Substitutions in a helical minibinder against MobC

A binder at this site had to cover hydrophobic helical surface interspersed with charged and polar side chains, and reach a neighboring loop as well. The chemical problem was to exclude water from the nonpolar parts without stranding polar groups. The target was the putative plasmid mobilization protein MobC from Nostocales, possibly a single domain of it. All structures here were predicted, and every statement about binding rests on computed assessments of their interfaces, with nothing measured.

Target sequence: MNKRSSQSLVRTRRLQALFSPIEYEMIRSKAEDASMSLAELTRRCLLLRPIPPPPPRLGRITLATYLELSRIGNNINQLAKATNTAIKMQLPPPADPKLLNELLELLRHCQREIANTFIEEADEETDDWQPD

Starting binder, 79 residues: MSSSIARLILRILKKLLKKVLEKLAKSPDSLTKKTYEAILEFIEKQLKAMRDRGEITSEDVAFIIGKFKKEESEVLKKS

In the starting model, binder helix 1 ran along the target's I61, T65, L69, L103 and L107, while helix 2 faced E68, I72, I76 and the loop from P93 to D96. Each mutant was made from, and compared with, the template, meaning the best design so far. Substitutions always refer to the binder.

L16M, in helix 1, made predicted binding much weaker. Leucine had rested against the target's L106 and L107, and methionine kept only L107. Binder L13 and K19 also lost their target contacts, although L8 and I43 gained some. A flexible, unbranched chain probably filled this hydrophobic spot less well than leucine.

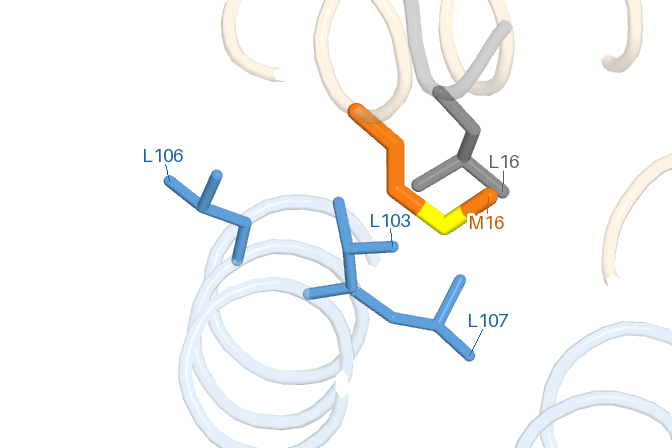
L16M beside the target's L103, L106 and L107, with the old side chain gray, the new one orange and target residues blue. Each close-up shows one of several predicted models, with close polar atoms joined by dashes; some don't hold up in repeat predictions, and the text doesn't count them.

The L13Y and Q46L mutant was strongly disfavored by the calculation. Binder L13 had touched the target's I72, and Q46 had hydrogen-bonded to E68 while lying against R71 and I72. The mutant could not be placed reliably. Leucine cannot make that hydrogen bond and tyrosine adds bulk, but their effects were not separable.

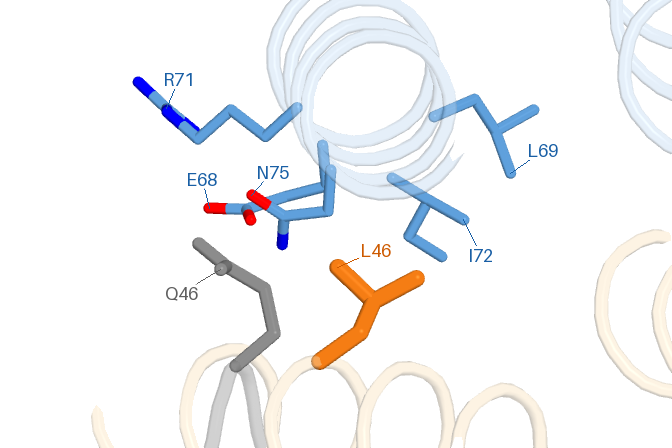
Q46L with the target's E68, L69, R71, I72 and N75.

Combining K23R with L31K brought a large predicted loss. Binder K23 had formed a salt bridge with the target's D96 and leaned on L99, while L31 covered P93, A95 and D96 in the loop. No dependable complex emerged. Arginine preserves the charge, so losing the nonpolar cover at position 31 was a plausible cause, though an unproven one.

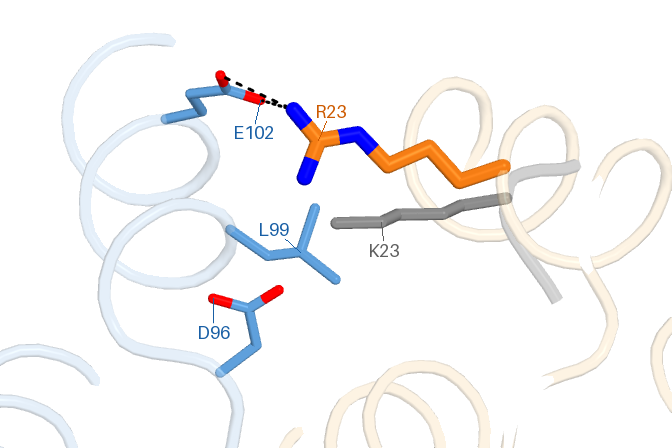
K23R near the target's D96, L99 and E102.

I43F with Q46F, both in helix 2, was predicted to be very damaging. Binder I43 had only grazed the target's I72, and Q46 had supplied the hydrogen bond to E68. The mutant's position on the target was uncertain. Aromatic rings a helical turn apart may have crowded the interface, besides removing a polar group.

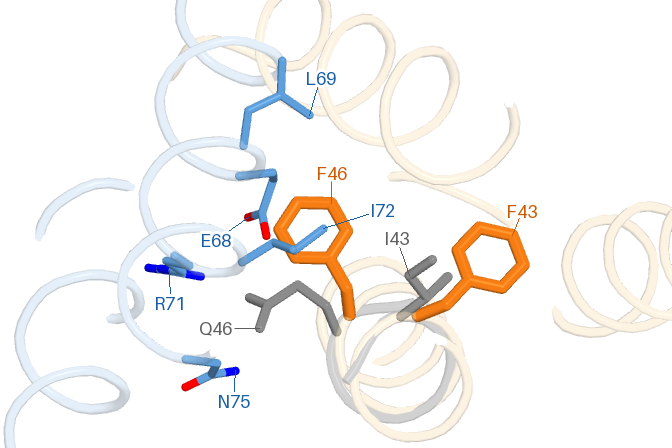
Q46F and I43F laid onto the earlier design's pose, with the target's E68, L69, R71, I72 and N75.

K34A together with E71L gave a predicted gain. Binder K34 had lain against the target's P94, which alanine scarcely reached, and binder position 71, in helix 3, had no consistent target contact before or after. Binder V20 also lost contact with the target's L99. These contacts did not explain the gain, although alanine and leucine both suit helices and might have steadied the fold. Both substitutions entered the template.

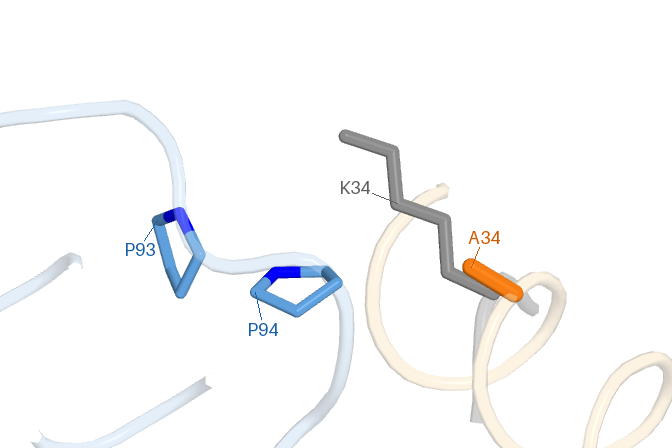
K34A beside the target's P93 and P94.

Predicted binding was far weaker with L16D. In the template, this leucine sat among the target's L103, L106 and L107, and with aspartate no reliable binding mode was found. Burying a carboxylate among leucines would cost it its water without offering a partner. Together with the methionine result, this suggested that both hydrophobicity and shape mattered here.

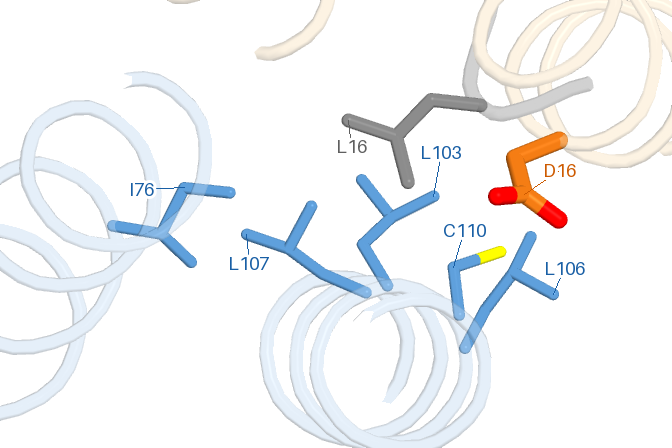
L16D laid onto the earlier design's pose, with the target's I76, L103, L106, L107 and C110.

Q46N was favored by the calculation. In the current template, glutamine lay against the target's R71 and I72 without its earlier hydrogen bond. Asparagine touched E68 and I72 and hydrogen-bonded to N75, and binder K15 gained a salt bridge with the target's E113. The shorter amide apparently reached a polar partner, something the leucine and phenylalanine tried earlier could not offer. N46 was carried forward.

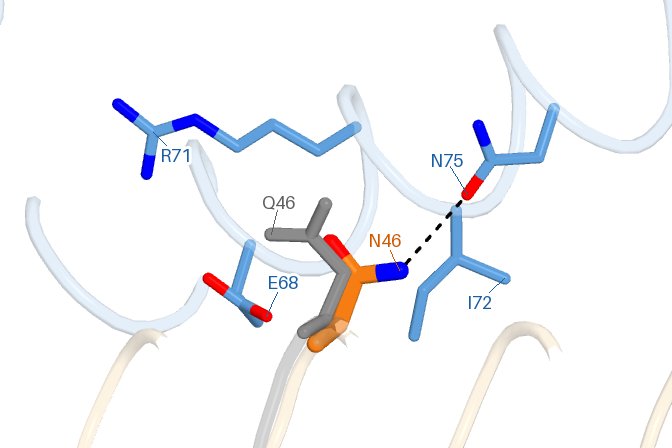
Q46N among the target's E68, R71, I72 and N75.

Pairing F42I with R53L produced a large predicted loss. Binder F42 had covered the target's N75, I76 and L79, and R53 had formed a salt bridge with E68, despite lying near the positive R71. The mutant bound in a different pose, with I42 against the target's T65, E68 and L69 and L53 against its L58. Losing the salt bridge may have released helix 2, but neither substitution was tested alone.

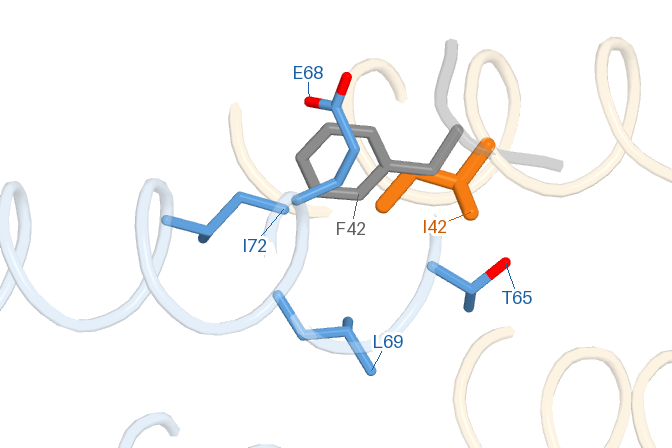
F42I with the target's T65, E68, L69 and I72, the old binder laid onto the new pose.

The calculation strongly disfavored I39E. This helix 2 isoleucine had bridged the target's I76 and L103, and the mutant had no trustworthy placement. As at position 16, the likely problem was a charge pushed against hydrocarbon side chains.

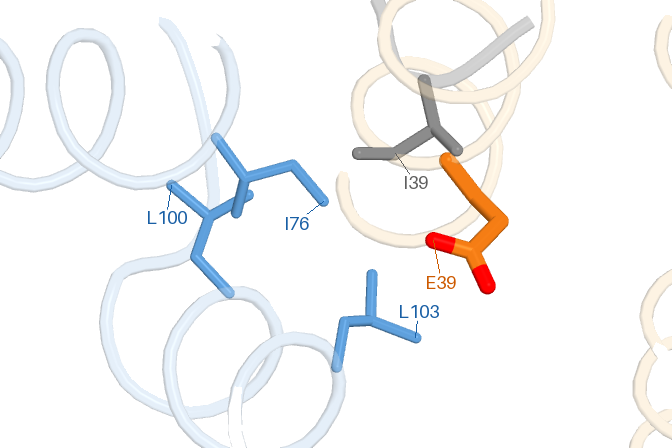
I39E laid onto the earlier design's pose, with the target's I76, L100 and L103.

K19H with A34P was predicted to be tolerated, with little net change. Binder K19 had lain along the target's E102, L103 and L106, whereas histidine hydrogen-bonded to E102 and kept L103. Proline, like alanine, only brushed the target's P94. Elsewhere, binder K15 lost its salt bridge, L16 lost contact with L103, and D29 approached the target's like-charged D96. These changes may have offset the new hydrogen bond, and the template was kept.

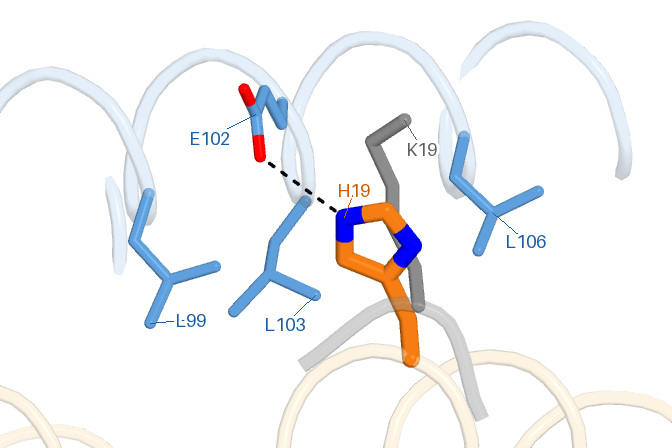
K19H with the target's L99, E102, L103 and L106.

L13E combined with F42I was predicted to be advantageous. Glutamate kept leucine's contact with the target's I72, though it came close to the similarly charged E68. Isoleucine retained N75 and I76 and exchanged L79 for I72. Binder I9 gained contact with E68 and V20 regained L99, while the K15 salt bridge and contacts from K19 to L106 and T35 to L100 disappeared. A compact side chain at 42 may have let the helices settle better, but credit belonged to the pair, which joined the template. F42I was evidently acceptable in this setting, casting more suspicion on R53L in the earlier loss.

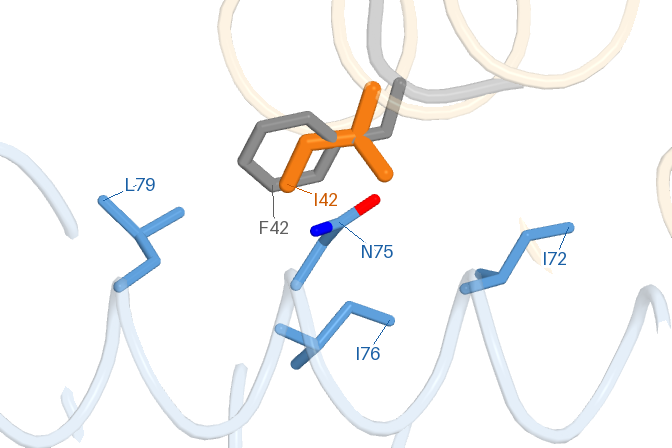
F42I against the target's I72, N75, I76 and L79.

A34L left predicted binding essentially unchanged. Alanine had skimmed the target's P94, and leucine made only glancing contact with P93 and P94. The position seemed too peripheral for extra hydrophobic bulk to help, and A34 stayed.

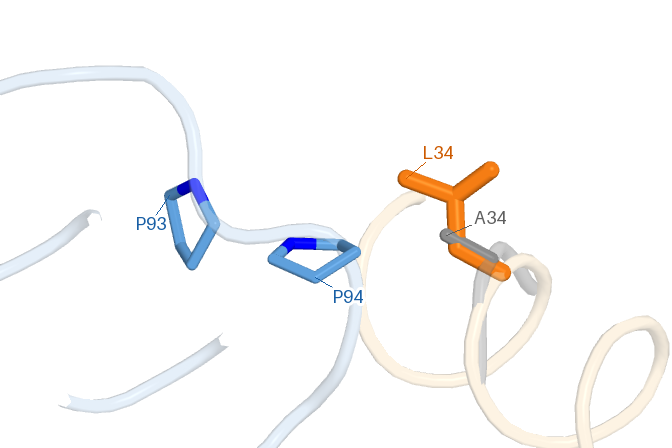
A34L next to the target's P93 and P94.

With L31E and I42T, predicted binding was weaker. Binder L31 had rested on the target's A95 and D96, while glutamate touched P93 and put a negative charge near D96. Threonine at 42 kept N75 but lost I72 and I76. Either charge repulsion or reduced hydrophobic contact could have been responsible.

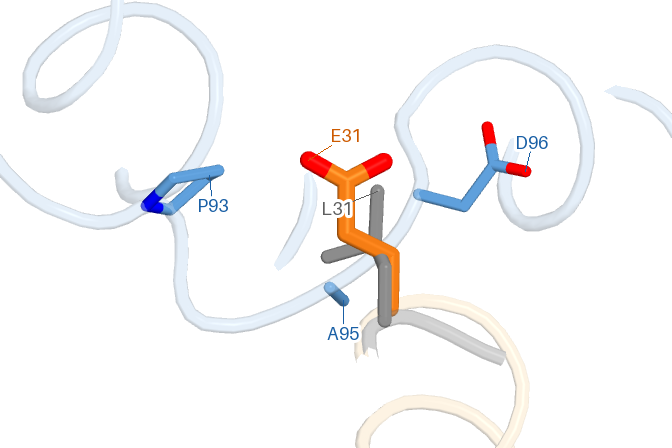
L31E with the target's P93, A95 and D96.

A large predicted loss followed L8H with T35A. Binder L8 had touched the target's T65, and T35 had fitted against A95 and L99 while hydrogen-bonding to the backbone of D96. The mutant could not be docked with confidence. Alanine lacks the hydroxyl for that bond and histidine is more polar than leucine, so both helices may have lost support.

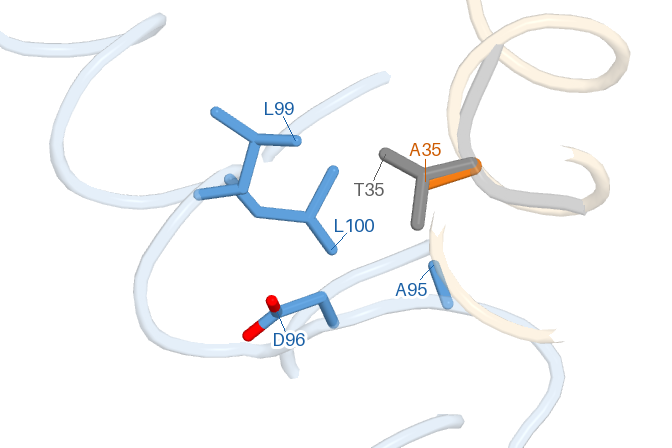
T35A laid onto the earlier design's pose, with the target's A95, D96, L99 and L100.

The calculation was largely indifferent to L47E. Binder L47 had just reached the target's E68, and glutamate made no lasting contact, presumably keeping its charge in water. Binder E13 was no longer close to E68, and I42 lost contact with I72. The substitution was not adopted.

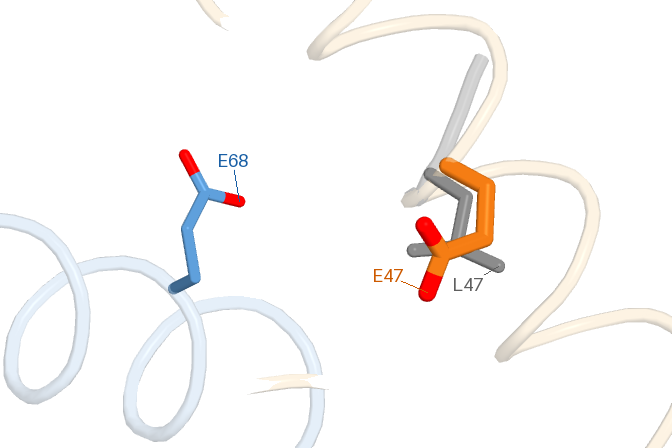
L47E and the target's E68.

S4I plus I12V gave neither a clear predicted gain nor a loss. Isoleucine at 4 met the target's I61, as serine had, and valine at 12 preserved the contacts with L69 and C110, although binder L8 lost T65. This stretch of helix 1 appeared to accept modest changes in size, and the template stood.

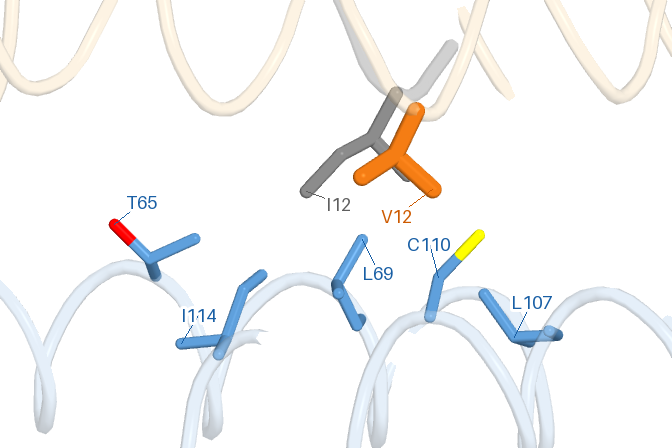
I12V with the target's T65, L69, L107, C110 and I114.

K19M was predicted to be neutral. Methionine kept lysine's contacts with the target's E102 and L103 and added L99 and L106. The extra nonpolar contact may have been balanced by removing a positive charge near E102. K19 remained in the template.

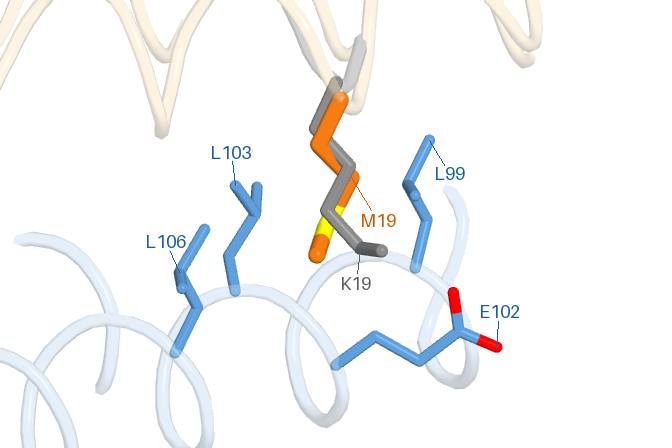
K19M along the target's L99, E102, L103 and L106.

Predicted binding stayed about the same with I12V and E13Y. Valine again reached the target's L69 and C110. Tyrosine kept the contact with I72 and removed the like-charge pairing with E68, while binder I42 lost I72. Neither substitution was retained. Glutamate thus seemed dispensable at 13, and tolerance of tyrosine pointed toward Q46L in the earlier L13Y mutant, although the templates differed.

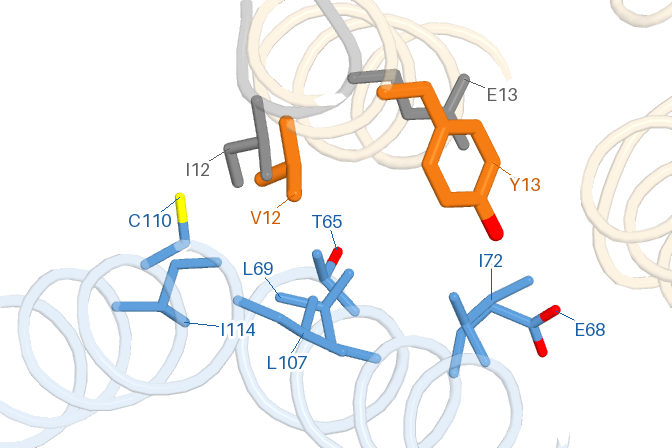
I12V and E13Y with the target's T65, E68, L69, I72, L107, C110 and I114.

T35N with I42V was predicted to be severely damaging. Binder T35 had tied helix 2 to the target's D96 backbone and touched A95 and L99, while I42 met I72, N75 and I76. No convincing complex was obtained. Asparagine may have lacked the geometry for threonine's hydrogen bond, and valine offered less nonpolar surface. Both mutants that replaced T35 fared very poorly, but each carried another substitution.

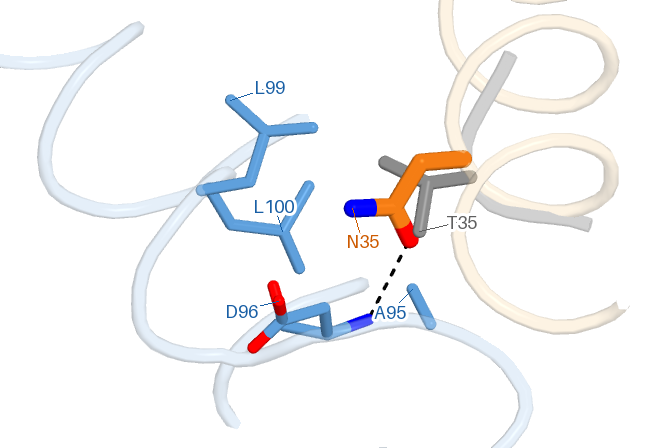
T35N with the target's A95, D96, L99 and L100.

The best design overall carried L13E, K34A, F42I, Q46N and E71L. Its interface was modelled with confidence, and its predicted binding was much stronger than that of the starting binder.

Final sequence: MSSSIARLILRIEKKLLKKVLEKLAKSPDSLTKATYEAILEIIEKNLKAMRDRGEITSEDVAFIIGKFKKLESEVLKKS

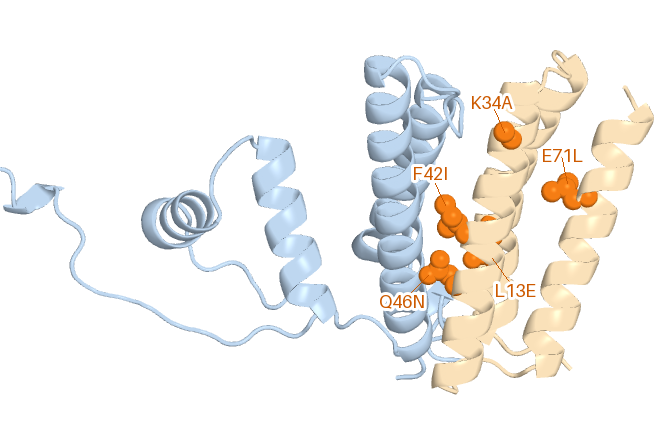
The final complex, with the target pale blue, the binder pale orange and side chains that differ from the start as orange spheres.

Taken together, the predictions favored a branched hydrophobic center, with binder L16 against the target's L103, L106 and L107 and binder I39 against I76 and L103. Acidic residues at either position, and methionine at 16, were changes to avoid. Beside that center they favored a short amide at 46 that could hydrogen-bond to the target's N75.

On the less direct evidence of paired substitutions, they favored isoleucine at 42 over smaller or more polar residues, an uncharged L31 on the target loop, T35 bonded to the D96 backbone, and R53 paired with the target's E68. Hydrophobic replacements at 46 appeared only in mutants with large predicted losses. Binder positions 4, 12, 13, 19, 34 and 47 allowed some variation, but added hydrophobic bulk at 4, 19 or 34 brought no predicted benefit.